The target is an archaeal GxxExxY protein, or possibly one domain of it: MAEHDLYPDIKVWLEKYLRDKYKGYQIETTFETHKRALDMVLRERNIRLEEAIDLSIKIDILGILKRKEAIRLVFIEVKDKPLTLKDLGQLWGYTQLINPLESFLLSSSGLGSLSHILNVLKREDLLRYGRKMERFMKVAKWDIKRKCIDYSTLVPKL

The starting design is a minibinder of 89 residues: QDDEDDDKEELFDELLLQLMEIMIEIRRALANGENSDEAAKRLKKRFEAIMEKMNEIVDDDEDDKNFARIYAEMFKALMKKLQRADRDQ

A model of the two together, with the target as the first chain:
């Protein structure tokens, strides 16, 4: 199963997740940002994000939450192979630069060698972000059959 | 052949961890109000050395180029904030 074949189900999951968690927001989810720069997709929706201007940031699945003038973003990167540190590093850069509300790294094949770094070497600190380091990136296996995150694999644990 | 590919992947991971550690160090300095021109120069030299080594082992494809550009922009933005914090003190 190719990586992009996972996008529709993950997008549907994300939409439900965000609607359940963030009451009172208008919510859009899309995987247009897989092929098109984040800045371009946001500008088409009359959203200006200074941190993304002139950067070719592509996000597999994007969540957009709107409430009056407030805009919040959610990032998901998707893999169909076991995760590596490089996979984390790619999303990590975008996450540190843009500071989204939530940031997910998901693989249908699980955490791979990244699990060793995070769990055995105890480097969950790498997942921290935000102005006061108050947020965590979330890394998990995507359960293809249940069409949700496998929470038993989630790092960091809730 | 397989050993060579494994060595490059291990080196990439080590370099990437070092990049992430530099960025964390800068963010810690910003949060604590710690700064100096000497520390900033040292961090910049470390960043540039790591990026040079990383560019020697990555493929010349769109994802790798975008990766390098994002980290360079993130580093520049963080260093600019560190320099502003120094001036405000």
């Amino acid at each position: 199963m190719a990586e992009h074949d996972l996008y529709p189900d993950i997008k549907v999951w994300l939409e439900k997740y965000l609607r359940d968690k963030y009451k009172g927001y208008q919510i859009e989810t899309t995987f247009e940002t897989h092929k098109r720069a984040l800045d371009m997709v946001l500008r088409e929706r009359n959203i200006r994000l200074e941190e993304a201007i002139d950067l070719s940031i592509k996000i597999d699945i994007l969540g957009i939450l709107k409430r009056k003038e407030a805009i919040r973003l959610v990032f998901i990167e998707v893999k169909d192979k076991p995760l590596t540190l490089k996979d984390l590093g790619q999303l990590w850069g975008y996450t540190q630069l843009i500071n989204p509300l939530e940031s997910f790294l998901l693989s249908s094949s699980g955490l791979g060698s990244l699990s060793h770094i995070l769990n055995v070497l105890k480097r969950e600190d790498l997942l921290r972000y935000g102005r006061k380091m108050e947020r965590f990136m979330k890394v998990a296996k995507w359960d293809i059959k249940r069409k949700c995150i496998d929470y038993s694999t989630l790092v960091p644990k809730l | 052949q397989d050993d060579e590919d494994d060595d490059k992947e291990e080196l990439f991971d080590e370099l990437l961890l070092q990049l992430m550690e530099i960025m964390i160090e800068i963010r810690r300095a910003l949060a604590n109000g710690e700064n100096s021109d000497e520390a900033a120069k040292r961090l910049k030299k470390r960043f540039e050395a790591i990026m040079e080594k990383m560019n020697e082992i990555v493929d010349d494809d769109e994802d790798d180029k975008n990766f390098a550009r994002i980290y360079a922009e993130m580093f520049k933005a963080l260093m600019k904030k560190l320099q502003r914090a120094d001036r405000d003190q």

The site centres on a helical stretch of the target from L85 to L97, flanked by L55 and by the region from R123 to M133. Binder helix 1 runs past target L85, W92, R123 and L126, while helix 3 faces target K86, G89, G93 and Y94. Everything said here about structures and binding comes from computation, with nothing measured. Each mutant is built on the current lead and compared with it, beginning with the starting design.

## Mutant 1

What is the predicted verdict on K65Q+I70L? Neutral, so the starting design remains the current lead. Binder position 65, on helix 3, has no lasting contact as either lysine or glutamine. Nearby, I70 rests against target L55, G93 and Y94, whereas leucine keeps only Y94. The narrower contact carries no evident cost here.

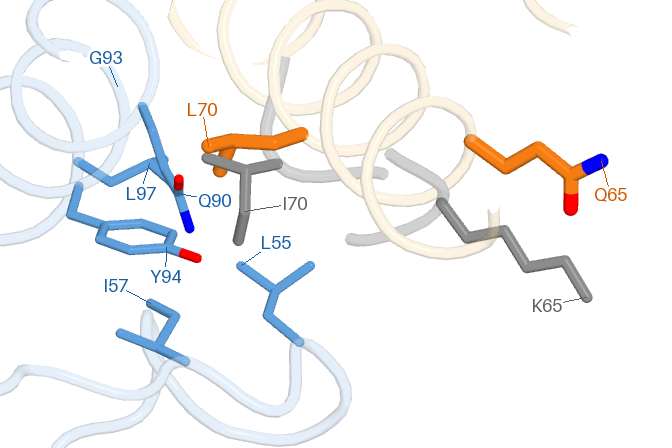
I70L and K65Q near target L55, G93 and Y94, with old side chains in gray, new ones in orange and target residues in blue. Here and below, any dashes link polar atoms that lie close in one sampled model; a bond that most other predictions lack is treated as absent in the text.

## Mutant 2

In short, what is the expected effect of E73L+M74V on binding? It should enhance binding, and this mutant becomes the current lead. Both positions lie on helix 3. Leucine at 73 meets target L55 as glutamate did, but offers that nonpolar side chain a nonpolar partner. Valine at 74 keeps target G93 and Q96 and trades W92 for L97. A better hydrophobic match may explain the gain, though either replacement could be responsible.

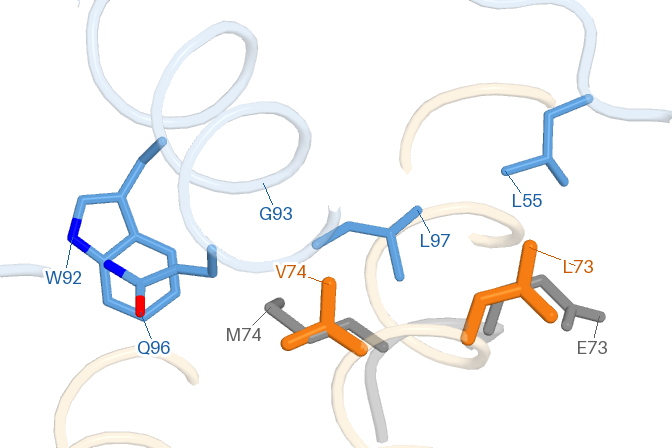
M74V and E73L beside target L55, W92, G93, Q96 and L97.

## Mutant 3

Would I24L+R27K+R69K likely compromise the binder's hold? Unlikely; the predicted hold stays about the same, and the lead is unchanged. On helix 1, L24 adds target W92 and M133 to the contact with L126. K27 preserves arginine's hydrogen bond to the target G130 backbone and its contact with M133, and also bonds to Q96. On helix 3, K69 gives up a hydrogen bond to the target D54 backbone. Gains and losses may cancel.

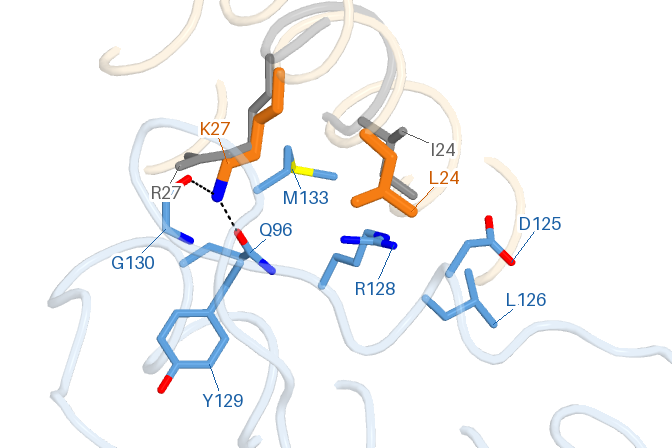
R27K and I24L with target Q96, L126, G130 and M133.

## Mutant 4

Does D13S+L16F+R69Y strengthen or weaken the modelled complex? It weakens it. S13 still touches target L85, but the larger F16 moves from L85 to K86 while keeping G89. Y69 exchanges the bond to the target D54 backbone for contact with L55. Binder F67 and Y71 both lose target G89, and binder N66 loses its bond to Y94, suggesting that the new bulk unsettles helix 3.

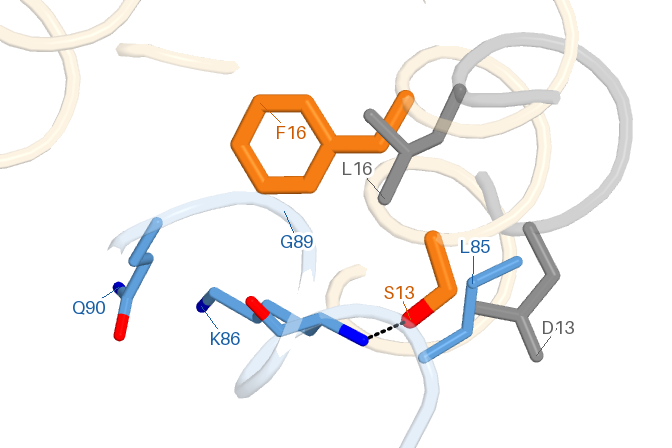
L16F and D13S near target L85, K86 and G89.

## Mutant 5

And the verdict on M20A+R27K? Strongly detrimental, by prediction. M20 reaches from helix 1 into a hydrophobic patch of target L85, L88, W92 and L126; alanine only grazes W92 and L126. K27 makes the same contacts as in mutant 3, where it was tolerated, so the emptied patch is the likelier cause. Binder K81 also comes close to the like-charged target R131.

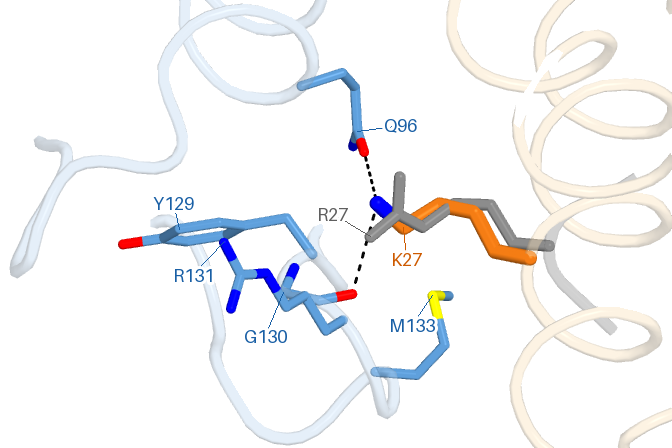
R27K beside target Q96, G130 and M133.

## Mutant 6

Briefly, how is M20N+Y71L expected to affect binding? It should diminish binding greatly. The short, polar N20 keeps target W92 and L126 but loses L85 and L88. On helix 3, Y71 hydrogen-bonds to the target G89 backbone and lies against G89, W92 and G93; leucine cannot make that bond and hardly reaches W92. The binder shifts position, and its E21 loses the salt bridge to target R123.

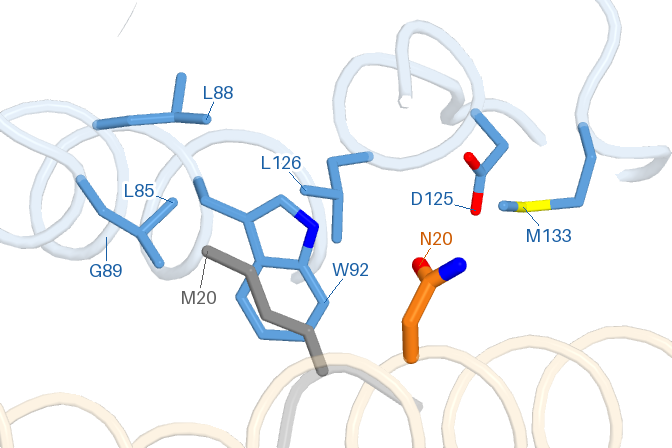
M20N among target L85, L88, W92 and L126.

## Mutant 7

Is M20L+E21R likely to compromise the hold? Yes, the prediction is a far looser hold. Leucine is hydrophobic, yet it too misses target L85 and L88, perhaps because it lacks methionine's flexible reach. R21 turns the salt bridge with target R123 into a meeting of positive charges. Either change could hurt.

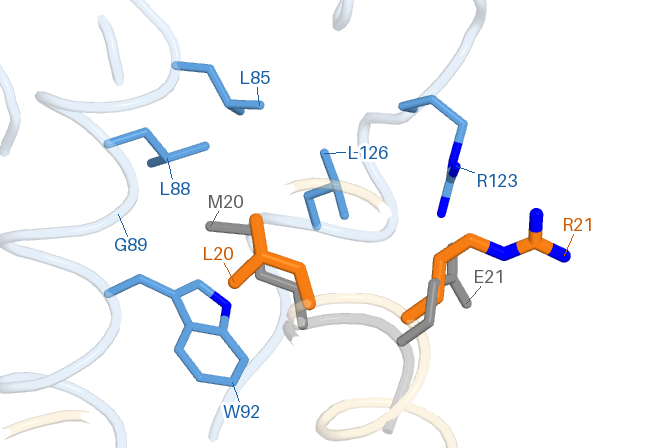
M20L and E21R with target L85, L88, W92, R123 and L126.

## Mutant 8

Does F67W+Y71Q make the predicted complex stronger or weaker? Weaker. F67 lies over target G89 and Q90, while the bulkier tryptophan merely brushes them and K86. Q71 loses tyrosine's hydrogen bond and scarcely meets target G89. Glycines leave a helix surface exposed, and the original rings seem to cover this one better.

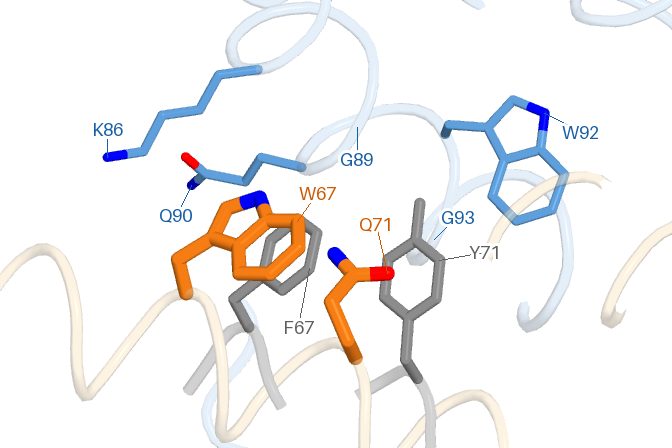
Y71Q and F67W facing target G89, Q90, W92 and G93.

## Mutant 9

What verdict do the predictions give L17V+Y71L? Detrimental. L17, on helix 1, spans target L85 and L126, but the shorter valine only skims L85. L71 has no steady contact at all. Both helices give up nonpolar contact, which probably accounts for the decline.

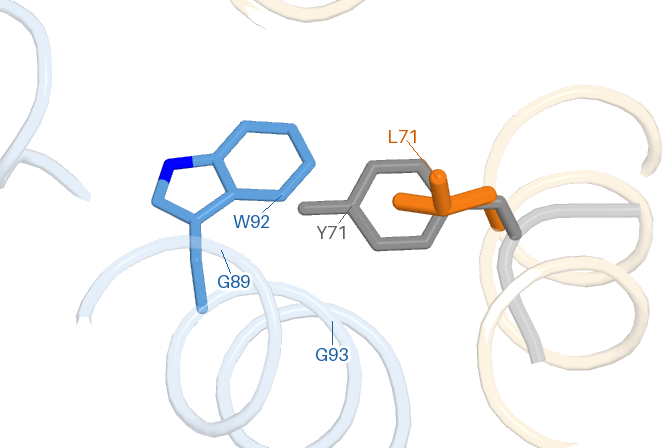
Y71L opposite target G89, W92 and G93.

## Mutant 10

What should L17P+E21D+N66G do to binding? It is expected to diminish it. P17 keeps target L85 but loses L126. D21 retains the salt bridge to target R123, yet sits near the negative D125. On helix 3, G66 drops asparagine's hydrogen bonds to target Y94 and the S56 backbone. Proline and glycine also tend to destabilize helices, so several causes are plausible.

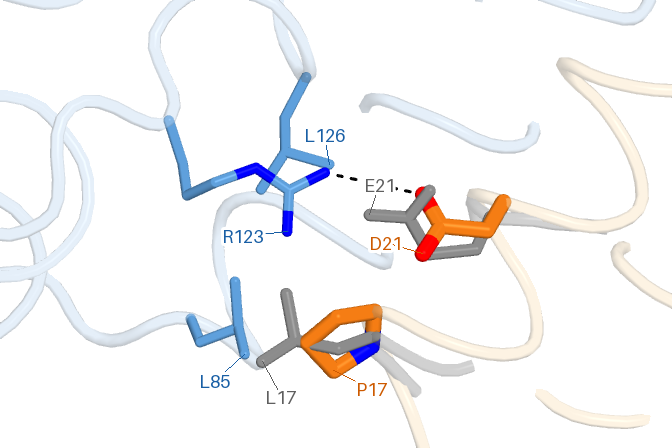
L17P and E21D near target L85, R123 and L126.

## Mutant 11

Would F67I+Y71K be likely to loosen the binder's grip? Yes, and severely in the prediction. I67 keeps target Q90 but moves from G89 to K86. K71 still bonds to the target G89 backbone and touches W92, but no longer covers G89 or G93. The hydrogen bond alone apparently cannot make up for removing both aromatic rings.

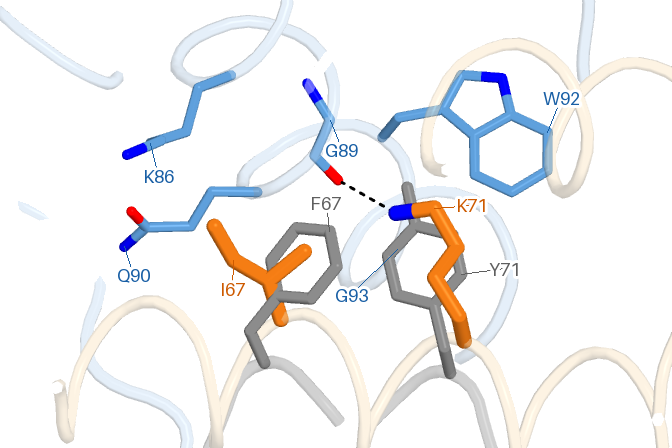
Y71K and F67I with target K86, G89, Q90, W92 and G93.

## Mutant 12

Is the modelled complex strengthened or weakened by F12Y+I70K+V74Q? Greatly weakened. Y12, on helix 1, meets target K86 just as phenylalanine does. K70 loses target I57 and G93 and has only a glancing contact with Y94, while Q74 keeps G93 but loses Q96 and L97. Putting charged and polar groups on this largely nonpolar surface is the probable cost.

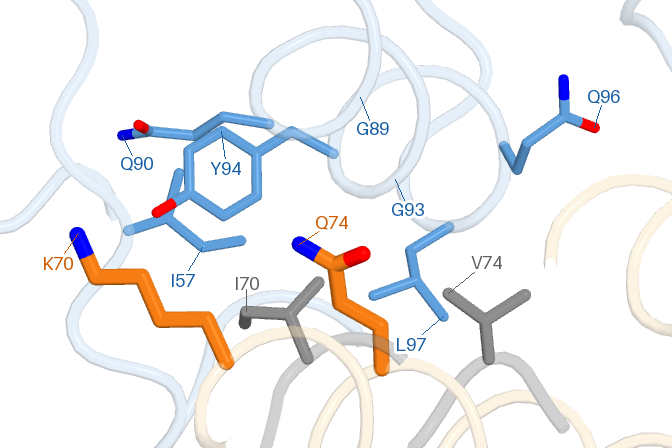
V74Q and I70K near target I57, G93, Y94, Q96 and L97.

## Mutant 13

The predicted verdict on R27A+R69L? Neutral, leaving the lead as it is. A27 still touches target M133 but cannot bond to the G130 backbone. L69 loses the bond to the target D54 backbone and only grazes L55. Elsewhere, binder A31 gains target K132, and binder R28 nears the like-charged R128. Neither replaced arginine appears essential.

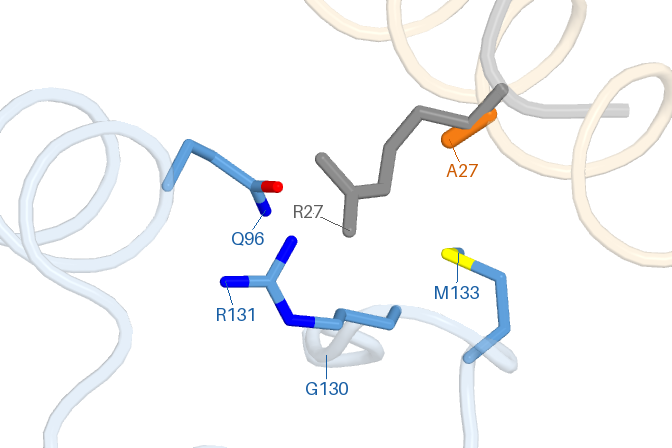
R27A beside target Q96, G130 and M133.

## Mutant 14

Put briefly, what effect is L16A+E21Y+L73I expected to have? Binding should fall sharply. A16 loses target G89 and hardly touches L85. Y21 replaces the salt bridge to target R123 with a hydrogen bond, and I73 all but leaves target L55. The binder shifts, and its M20 loses target L88. With several supports reduced together, the blame cannot be assigned to one.

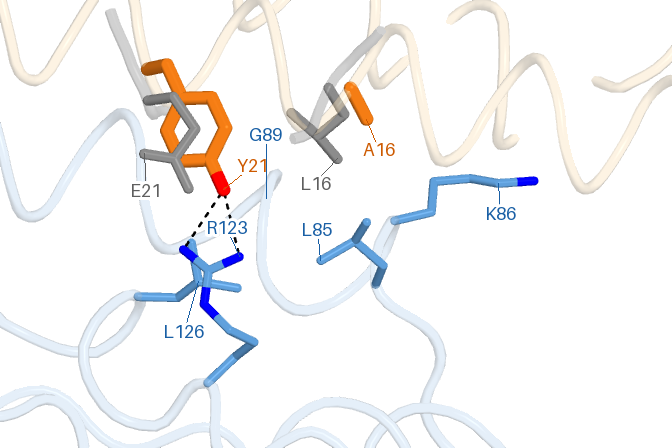
E21Y and L16A with target L85, G89 and R123.

## Mutant 15

Might M20V+I24K compromise the hold? Yes, the predicted hold is weaker. Like the other replacements at 20, valine fails to reach target L85 and L88. K24 gives up nonpolar contact with target L126 and forms a salt bridge with D125, but also lies near the positive R123. The new ion pair seems insufficient to offset these losses.

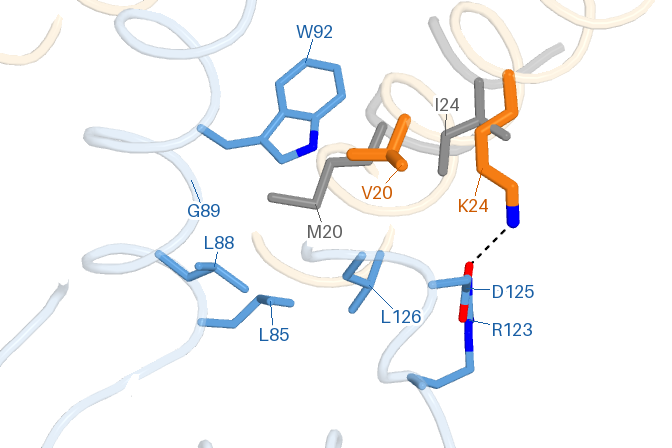
M20V and I24K near target L85, L88, R123, D125 and L126.

## Mutant 16

Does R27F+N66D strengthen or weaken the complex in the model? It weakens it. F27 leans on target Q96 and M133 without bonding to the G130 backbone, and D66 loses the bonds to target S56 and Y94. Since alanine was tolerated at 27, the missing G130 bond is a poor explanation. The ring's bulk or the new charge at 66 may matter more.

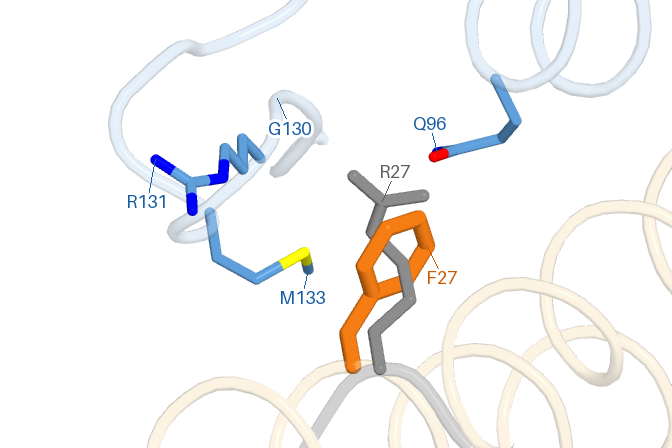
R27F beside target Q96, G130 and M133.

## Mutant 17

What is the computed verdict on I24L+I70L? Beneficial, making this the current lead. L24 adds target W92 to L126, while L70 keeps target G93 and Y94 but loses I57. Binder A31 gains target K132. The improvement comes even though binder R27 loses its bond to target G130, and binder N66 its bonds to S56 and Y94. Extra hydrophobic contact with W92 may help, but each replacement appeared earlier in a neutral mutant, so the accompanying residues seem to matter.

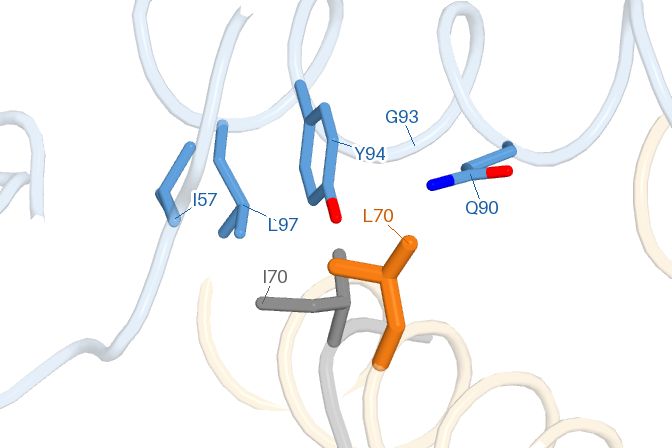
I70L near target I57, G93 and Y94.

## Mutant 18

In short, what is M23L+E56A+A68V expected to do to binding? Enhance it, so this mutant takes over as the current lead. L23, on helix 1, rests on target W92 as methionine did. Binder positions 56, on helix 2, and 68, on helix 3, have no steady target contact before or after. Binder R27 regains its bond to the target G130 backbone. The contacts explain little of the gain, which could come from within the binder.

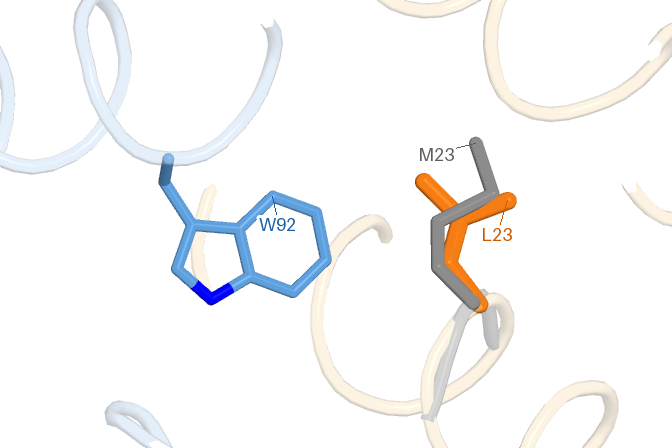
M23L against target W92.

## The overall best design

Mutant 18 is the best design, carrying M23L+I24L+E56A+A68V+I70L+E73L+M74V. Its interface is predicted with confidence, and it is expected to bind far better than the starting design.

Its sequence is: QDDEDDDKEELFDELLLQLMEILLEIRRALANGENSDEAAKRLKKRFEAIMEKMNAIVDDDEDDKNFVRLYALVFKALMKKLQRADRDQ

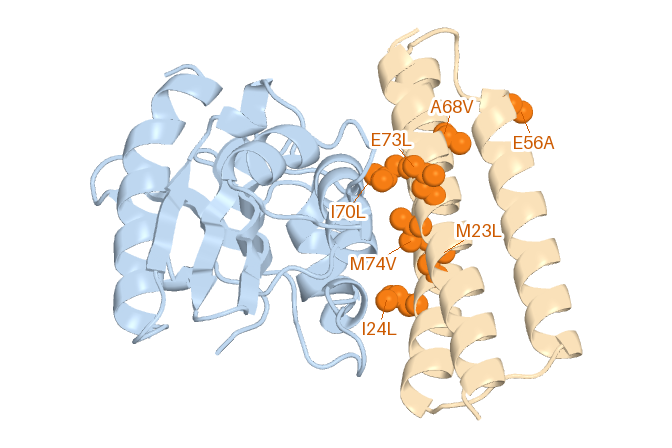
The whole final complex, with the target in pale blue, the binder in pale orange and side chains that differ from the start as orange spheres.

## What does this target want from a binder?

The predictions favor a close hydrophobic fit around target L85, L88, W92 and L126, though every replacement was tested alongside others. On binder helix 1, they favor methionine at 20, where mutants with alanine, asparagine, leucine or valine all fare worse. Leucines at 16, 17, 23 and 24 surround it, and glutamate at 21 pairs with target R123.

On binder helix 3, they favor F67 and Y71 over target G89, with the tyrosine also bonding to its backbone. Compact nonpolar residues suit the neighbouring positions: leucine at 70 against target G93 and Y94, valine at 74 against G93 and L97, and leucine at 73, although its contact with target L55 is not evident in the final model. Binder D64 keeps a salt bridge to target K86, but was never varied. Binder positions 27 and 69 tolerate some change, and the hydrogen bonds from N66 appear dispensable.

The predictions argue against shortening the hydrophobic side chains at binder 16, 17 and 20, replacing the rings at 67 and 71, placing positive charge near target R123, or putting charged or polar residues at binder 70 and 74.